The starting design was a nanobody (VHH) directed against a PHP domain-containing protein from Bacillota.

Target sequence: MTYMFTKGDVALSYLFEMHFHTPYTSHCGQVKPEEALPKYKEMGYAGVVVTDHYYRDWFRDYKDLSWDEKAERWLAGYKKALDAGRECGIVVILGMEIRFNDNINDHLVYGIDEEFVYRNKELYDLTYEEFAELCRSQGLFFAQAHPFRDICSARDPKYLNGVEIYNGNMRWNSHNDVAKEFAKVNGLVGISGSDFHEWEDLARGGTYLNKCPKDSKELARLLFEKEIAGYKET

Starting nanobody: EVQLVESGGGLVQPGGSLRLSCTASGMVSLSDDMGWYRQAPGNQRELAATILGWVLEIYADSVKGRFTISRDKNTVYLQMNSLKPEDTAVYYCHLVRRRDYGPSRDYWGQGTQVTVSS

Predicted complex (target, then binder):
Amino acid sequence: MTYMFTKGDVALSYLFEMHFHTPYTSHCGQVKPEEALPKYKEMGYAGVVVTDHYYRDWFRDYKDLSWDEKAERWLAGYKKALDAGRECGIVVILGMEIRFNDNINDHLVYGIDEEFVYRNKELYDLTYEEFAELCRSQGLFFAQAHPFRDICSARDPKYLNGVEIYNGNMRWNSHNDVAKEFAKVNGLVGISGSDFHEWEDLARGGTYLNKCPKDSKELARLLFEKEIAGYKET
Amino acid sequence: EVQLVESGGGLVQPGGSLRLSCTASGMVSLSDDMGWYRQAPGNQRELAATILGWVLEIYADSVKGRFTISRDKNTVYLQMNSLKPEDTAVYYCHLVRRRDYGPSRDYWGQGTQVTVSS
């Protein structure tokens, strides 16, 4: 359990859900943040990062919308979650789970805000390497989600800052032990999250942070500085 | 499968109002889009108004300010005010079932006639 670059004391840390899908934006999501977030609060989470799916056909299926309208529609899940978090007293942070056109693998992005989404059109059209360079230039934390799920494969780690070392969605075998070894061997920062879609996913994963980030930029900084006290796994 | 049942059409004088409703049978997801298309005689079917998921209302320019779309669970409503003869059409309820990484599916109602005439 100590193969990751962790420091700090879990008892003095802040537990964050790092991989969460809303039904407003992720079509496979089943549970409204208005219902899920109070339960996360009850289970001791300080915050939740909304990482809704981002991919070409999600956007192309809105044939008659401008980019700004598509971005607004995509951000709806985060905005609903943000309102719900304010009501129950849990921090809600914007993130992204992006899949590129030529690949089945998913990637987690931290450090973005709403303006980033409006300004950066059709990010799925970038190559993995081009997107990684965009992330470097803007201080975004770039990780691969569930890289060893049966249909997935690990991408070239030199372009990654991190990797999901625990994916709590048990409907899939994510081979979490292999992901942990991959992170260790390649010096990648670990992420633990639930990949929340349904009630059975509730609070299965999470990342203990040494400080409580108030926005995605602070979250990204903490991850780059390895201000992680530990990981929740169930 | 989803079935869509419309109601509320009819004959009205210019300047009048009508309220259409459409209820979806079966499961309806929070990410499903529901709305209204219309087709006048001799024309192609065109969008009137839709709600994308539960969050974003889109109106055709020709109806902005006069029509209001709303949704309550699996029922979508179209409040049509200040009706004009050019609003005369068959109004079709439309639902788009979206899936991540799979094809979307369109569902259509049978249509309800709206006639705006003196």
């Amino acid at each position: 359990m100590t193969y990751m670059f962790t420091k700090g004391d879990v008892a003095l840390s802040y537990l964050f859900e790092m991989h969460f899908h809303t039904p407003y934006t992720s079509h496979c999501g089943q549970v409204k943040p208005e219902e899920a977030l109070p339960k996360y609060k009850e289970m001791g989470y300080a915050g939740v990062v909304v990482t809704d799916h981002y991919y070409r056909d999600w956007f192309r299926d809105y044939k008659d919308l401008s980019w700004d309208e598509k971005a607004e529609r995509w951000l709806a899940g985060y905005k609903k979650a943000l309102d719900a978090g304010r009501e129950c007293g849990i921090v809600v942070i914007l993130g992204m789970e992006i899949r590129f056109n030529d690949n089945i693998n998913d990637h987690l992005v931290y450090g973005i805000d709403e303006e980033f989404v409006y300004r950066n059109k059709e990010l799925y059209d970038l190559t993995y390497e081009e997107f990684a360079e965009l992330c470097r230039s803007q201080g975004l934390f770039f990780a691969q989600a569930h890289p060893f799920r049966d249909i997935c494969s690990a991408r070239d780690p030199k372009y990654l800052n991190g990797v999901e070392i625990y994916n709590g969605n048990m409907r899939w075998n994510s081979h979490n032990d292999v992901a942990k070894e991959f992170a260790k061997v390649n010096g990648l920062v670990g992420i633990s999250g639930s990949d929340f879609h349904e009630w059975e996913d509730l609070a299965r994963g999470g990342t203990y942070l040494n400080k409580c980030p108030k926005d995605s930029k602070e979250l990204a900084r903490l991850l780059f500085e390895k201000e992680i006290a530990g990981y929740k796994e169930t | 499968e989803v079935q869509l049942v419309e109601s509320g059409g009819g004959l009205v004088q210019p300047g009048g109002s009508l309220r259409l409703s459409c209820t979806a049978s079966g499961m309806v997801s929070l990410s499903d889009d529901m709305g209204w298309y219309r087709q006048a005689p001799g024309n192609q079917r065109e969008l009137a108004a839709t709600i994308l998921g539960w969050v974003l209302e889109i109106y055709a320019d020709s109806v902005k300010g006069r029509f209001t779309i709303s949704r309550d669970k699996n029922t979508v409503y179209l409040q049509m005010n200040s009706l004009k003869p050019e609003d005369t059409a068959v109004y079709y309820c439309h639902l788009v079932r979206r899936r991540d990484y799979g094809p979307s599916r369109d569902y259509w109602g049978q249509g309800t006639q709206v006639t705006v005439s003196s």

Every structure, and every verdict on whether a change strengthened, weakened or preserved binding, was computed rather than measured. Residues are numbered sequentially along each chain, not by an antibody scheme.

All three binding loops met the target. In CDR1, Leu30 lay against target Pro23 and Lys32, and Ser31 hydrogen-bonded to target His27. In CDR2, Leu52, Val55, Leu56 and Ile58 formed a hydrophobic face over target Tyr24, Tyr62, Leu65 and the helix bearing Arg73. In CDR3, Arg98 rested on target His27 and Tyr62, while Asp100 hydrogen-bonded to target His27, Cys28 and Tyr55, Tyr101 to target His53 and Tyr55, and Ser104 to target Asp61.

## Mutant 1

The Gly102Ser variant had higher predicted affinity than the starting design. Neither residue at this CDR3 position made a lasting contact with the target, so contacts did not explain the gain. Serine, being less flexible than glycine, may have steadied the loop. This mutant became the working design.

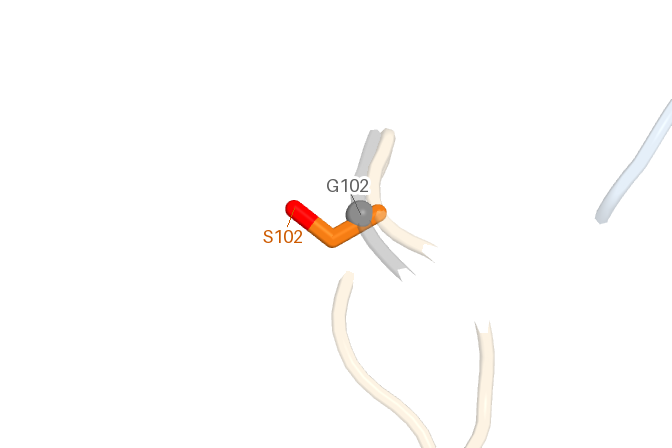
Gly102Ser, with no target residue near enough to draw; close-ups show old side chains in gray, new ones in orange and target residues in blue. Here and below, any dashes link polar atoms that lie close in one sampled model; the discussion ignores those that don't recur across predictions.

## Mutant 2

As for Leu56Pro/Ser104Leu, the binder was predicted to bind far worse than the working design. Proline lost the packing of Leu56 against target Arg73, while Leu104 leaned on target Asp61, which serine had only grazed. Binder Trp54 newly met target Tyr24 and Ala76, suggesting that CDR2 had shifted, perhaps because proline restricts the backbone. Neither change was kept.

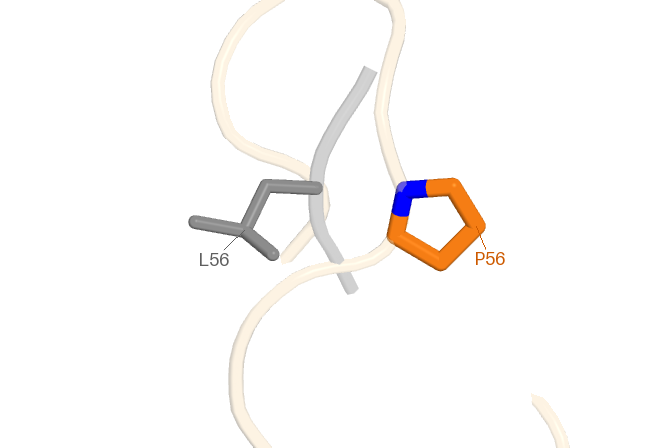
Leu56Pro, with the old binder overlaid on the new pose and no target residue near enough to draw.

## Mutant 3

Swapping in Ser31Asp/Leu56Lys/Arg99Lys/Tyr101Leu left a far weaker predicted binder, which was discarded. It could not be placed reliably on the target, so only the old contacts offered clues. Ser31 had hydrogen-bonded to target His27, Leu56 had covered target Arg73, and Tyr101 had lain against target His53, Tyr55 and Arg99. The binder's own Arg99 had been marginal. Disturbing all three loops together was probably too much.

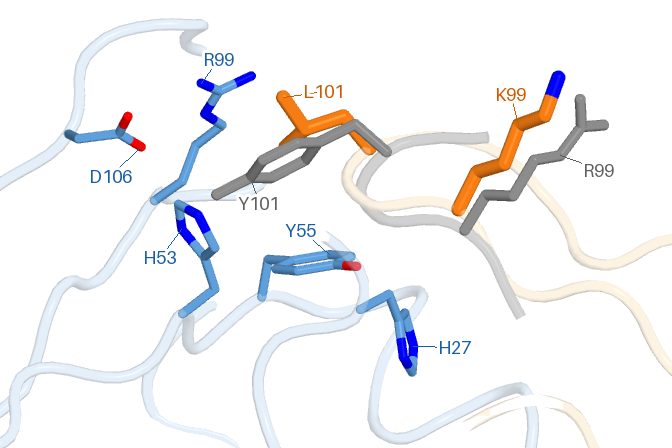
Tyr101Leu and Arg99Lys, with target His27, His53, Tyr55, Arg99 and Asp106.

## Mutant 4

In silico, the affinity of Gly53Asn/Tyr101Lys fell far below that of the working design, which stayed in place. No dependable binding arrangement emerged. Gly53 in CDR2 had just brushed target Tyr24 and Arg73, where asparagine may not have fitted. Lysine at 101 replaced an aromatic ring with a positive charge, plausibly unwelcome beside target Arg99.

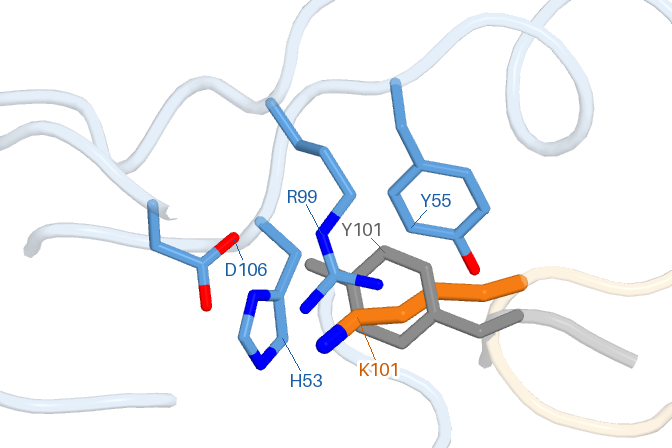
Tyr101Lys, with target His53, Tyr55, Arg99 and Asp106.

## Mutant 5

Introduced into the working design, Leu30Val/Trp54Gly was a predicted improvement, and both changes were kept. The smaller valine touched the same target residues as leucine: Pro23, Tyr24 and Lys32. Position 54 in CDR2 had no persistent contact before or after. Shedding an idle tryptophan may have eased the loop, but the contacts gave no clear reason.

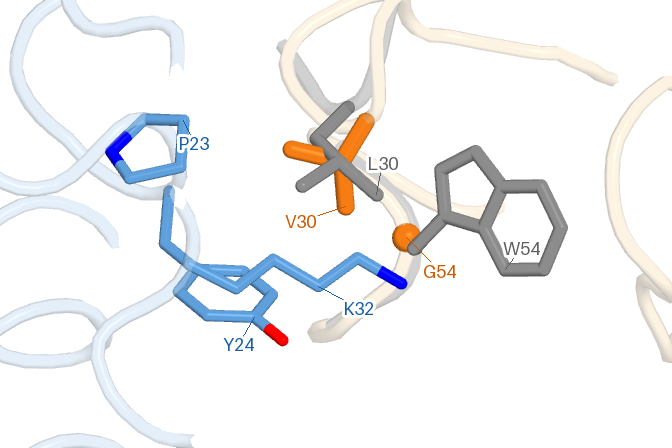
Leu30Val and Trp54Gly, with target Pro23, Tyr24 and Lys32.

## Mutant 6

The Ser31Gln/Leu56Glu/Arg99Asn/Ser104Arg variant had sharply lower computed affinity and was dropped. Its position on the target was uncertain. Previously, Ser31 had sat against target His27 and Leu56 against target Arg73, while binder Arg99 and Ser104 made only glancing contacts. Glutamate near an arginine might look attractive, but it did not rescue this combination; leucine's hydrophobic surface may have suited the site better.

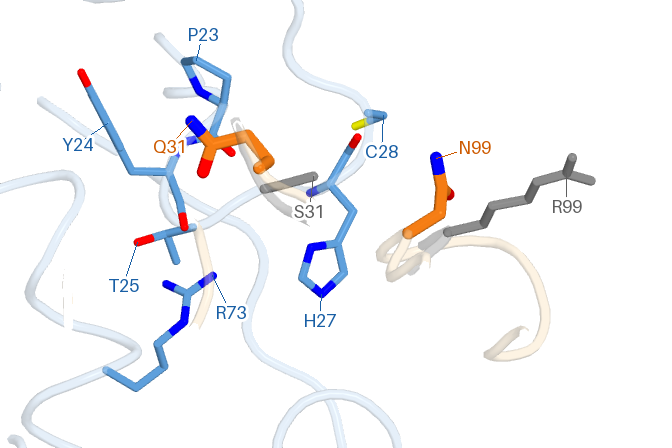
Ser31Gln and Arg99Asn, overlaid on the earlier design's pose, with target residues including Pro23, Tyr24, His27 and Arg73.

## Mutant 7

With Asp32Ser/Arg97Gln, the nanobody ended up binding better in the prediction, and this became the working design. The changes removed a negative charge from CDR1 and a positive one from CDR3. Neither position engaged the target steadily in either form, so any benefit was presumably indirect, perhaps through loop shape.

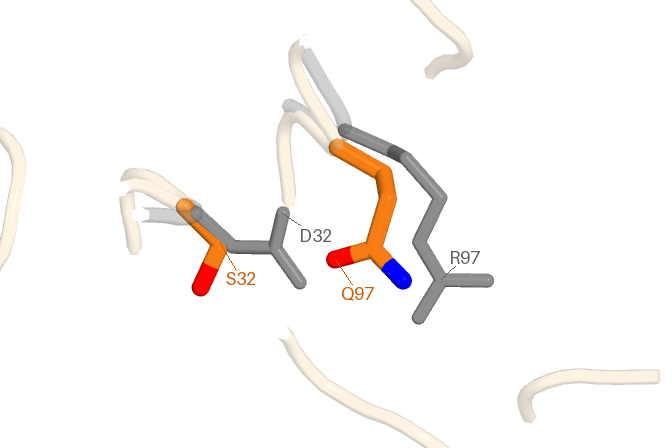
Asp32Ser and Arg97Gln, with no target residue close enough to show.

## Mutant 8

Swapping in Gly53Gln/Tyr101Ala gave a much weaker modelled binder, and the pair was rejected. The mutant found no convincing placement. Alanine could not replace the ring that had rested on target Tyr55 and Arg99, or the hydrogen bond to target His53. Glutamine may also have crowded target Tyr24 and Arg73, but the effects could not be separated.

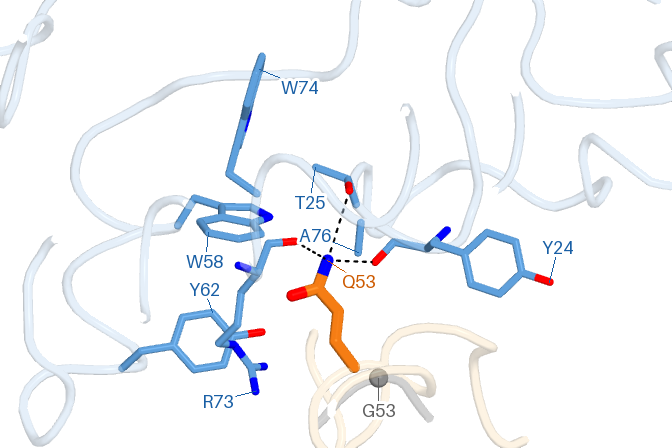
Gly53Gln, with target residues including Tyr24, Tyr62, Arg73 and Ala76.

## Mutant 9

In silico, affinity declined steeply for Ser31Pro/Arg99Phe/Asp100Ser/Tyr101Glu, so the working design stood. No trustworthy complex was obtained. Asp100 had hydrogen-bonded to target Tyr55 and the backbone of target His27 and Cys28, a network that the shorter serine would struggle to reproduce. The Ser31 hydroxyl and Tyr101 ring disappeared too, probably greater losses than the lightly engaged binder Arg99.

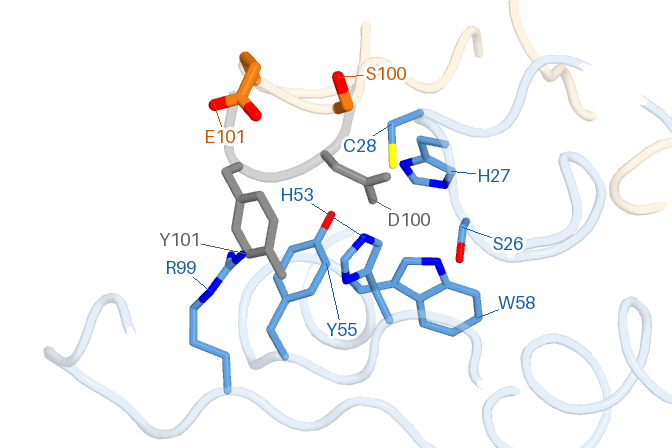
Asp100Ser and Tyr101Glu, with target residues including His27, Cys28, His53, Tyr55 and Arg99.

## Mutant 10

Introduced together, Tyr101Phe/Asp106Glu was about neutral for predicted binding and was not adopted. Phenylalanine lost the hydrogen bond to target His53 but nestled against target His53, Tyr55 and Arg99, and its backbone still bonded to Tyr55. Binder position 106 in CDR3 made no stable contact either way. This suggested that the ring at 101 mattered more than its hydroxyl.

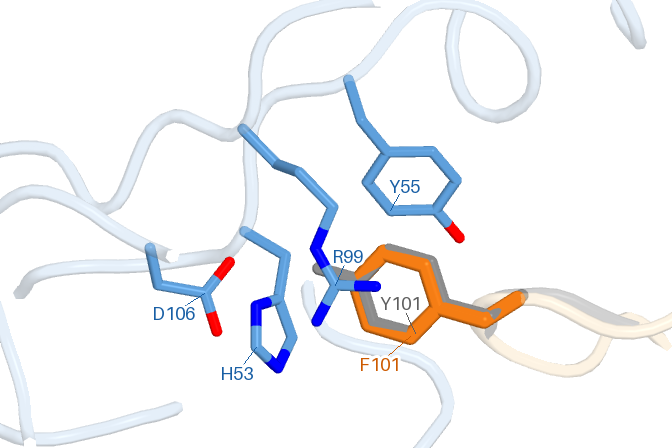
Tyr101Phe, with target His53, Tyr55, Arg99 and Asp106.

## Mutant 11

The Gly53Val variant had far lower predicted affinity than the working design and was set aside. Valine pressed against target Arg73, which glycine had only skimmed, while binder Val55 lost its hold on target Tyr24, Arg73 and Ala76. New contacts elsewhere, including a salt bridge from binder Asp33 to target Arg73, did not compensate. This single change isolated position 53: a branched side chain there apparently displaced the neighbouring part of CDR2.

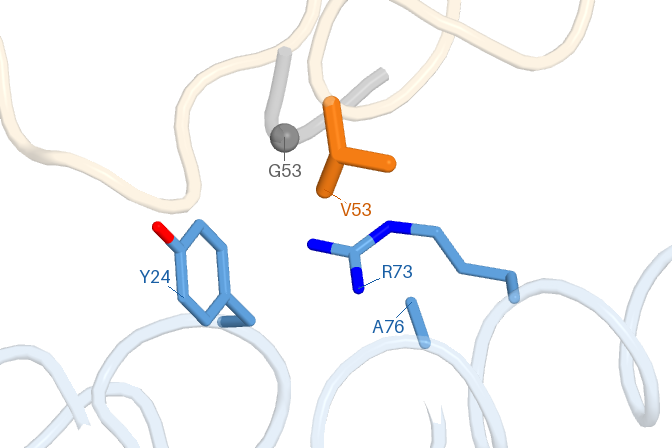
Gly53Val, with target Tyr24, Arg73 and Ala76.

## Mutant 12

As for Val30Pro/Ser31His/Asp33Val/Arg98Tyr, the binder was expected to bind far worse, and nothing was carried forward. Its new contacts could not be established. Val30 had covered target Pro23, Tyr24 and Lys32, Ser31 and Arg98 had both met target His27, and Asp33 had scarcely reached target Tyr62. Two new rings around His27, plus a proline in CDR1, may have spoiled that fit.

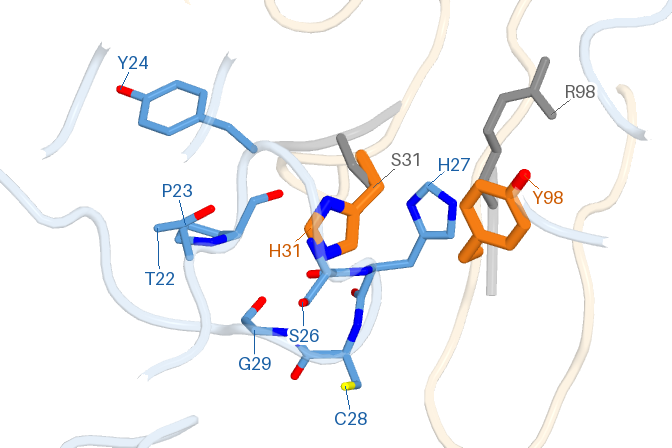
Arg98Tyr and Ser31His, overlaid on the earlier design's pose, with target residues including Pro23, Tyr24, His27 and Cys28.

## Mutant 13

Swapping in Ser29Arg/Leu52Tyr/Glu57Pro/Asp106Glu produced a stronger predicted binder, which became the working design. In CDR1, Ser29 had lacked a steady partner, whereas the longer arginine hydrogen-bonded to the backbone of target His27. Tyr52 retained leucine's contacts with target Tyr62 and Leu65, and binder positions 57 and 106 remained unengaged. Elsewhere, the backbone of binder Ser31 bonded to target Arg73, and binder Leu56 and Ile58 reached target Glu69. The broader interface plausibly helped, although no single change could be credited.

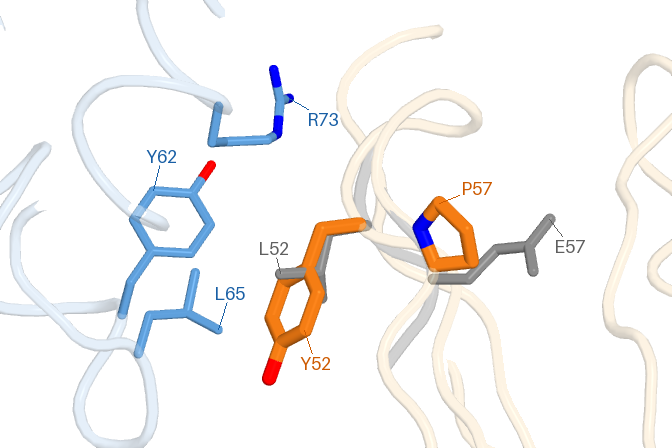
Leu52Tyr and Glu57Pro, with target Tyr62, Leu65 and Arg73.

## Mutant 14

In silico, the affinity of Val30Tyr/Arg98Tyr declined relative to the working design, which was retained. Tyr30 still met target Pro23 and Lys32 but lost Tyr24. Tyr98 lay against target His27, Asp61 and Tyr62 without arginine's hydrogen bond to the Asp61 backbone. Binder Val55 also parted from target Arg73. Either tyrosine could have been responsible.

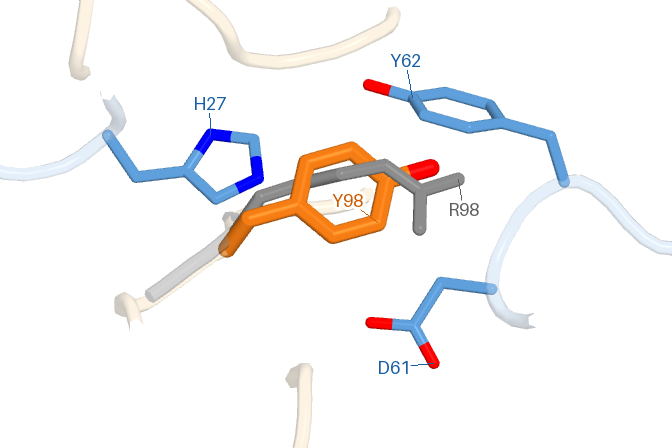
Arg98Tyr, with target His27, Asp61 and Tyr62.

## Mutant 15

Introduced into the working design, Asp33Ser/Arg98His left predicted binding about the same and was not kept. Position 33 stayed peripheral. His98 preserved the packing with target His27 and Tyr62 and hydrogen-bonded to target Asp61, as did binder Ser104. These bonds may have offset the loss of arginine's bond to the Asp61 backbone and of the contact between binder Val55 and target Arg73.

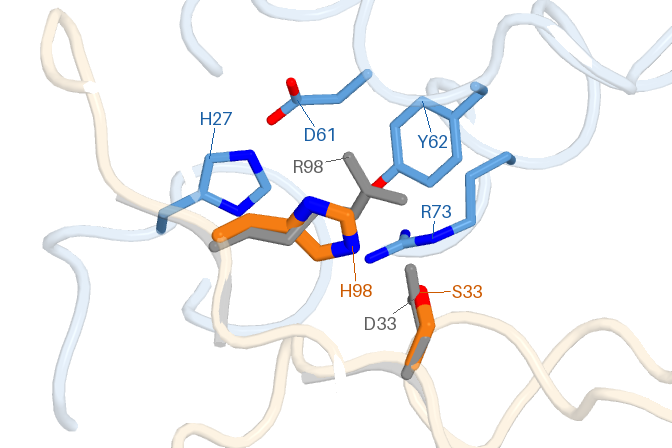
Arg98His and Asp33Ser, with target His27, Asp61, Tyr62 and Arg73.

## The resulting design

Mutant 13 was the best overall, with far better predicted binding than the start and a confidently modelled interface. It carried Ser29Arg/Leu30Val/Asp32Ser/Leu52Tyr/Trp54Gly/Glu57Pro/Arg97Gln/Gly102Ser/Asp106Glu.

Final nanobody: EVQLVESGGGLVQPGGSLRLSCTASGMVRVSSDMGWYRQAPGNQRELAATIYGGVLPIYADSVKGRFTISRDKNTVYLQMNSLKPEDTAVYYCHLVQRRDYSPSREYWGQGTQVTVSS

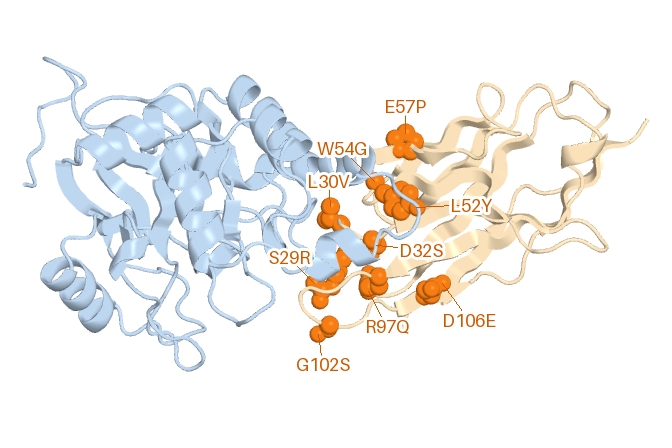
The final complex, with the target pale blue, the binder pale orange and side chains that differ from the start as orange spheres.

In CDR3, the predictions favored aspartate at 100, bonded to target His27, Cys28 and Tyr55, and an aromatic ring at 101 against target Tyr55 and Arg99. Position 98 appeared to suit arginine or histidine, each able to cover target His27 and Tyr62 while bonding to Asp61. In CDR1, the favored arrangement had arginine at 29 and serine at 31 bonding to target His27, with a compact aliphatic residue at 30. In CDR2, it had glycine at 53 and hydrophobic or aromatic side chains at 52, 55, 56 and 58, spread over target Tyr24, Tyr62, Leu65 and the Arg73 helix. Loop positions without direct contacts also offered gains, most clearly serine at 102.

The predictions argued directly against valine at 53. Less certainly, because the changes came in groups, they argued against other side chains at 53, replacing Ser31 or Asp100, proline or charge at 56, tyrosine at 30 or 98, and giving up the ring at 101.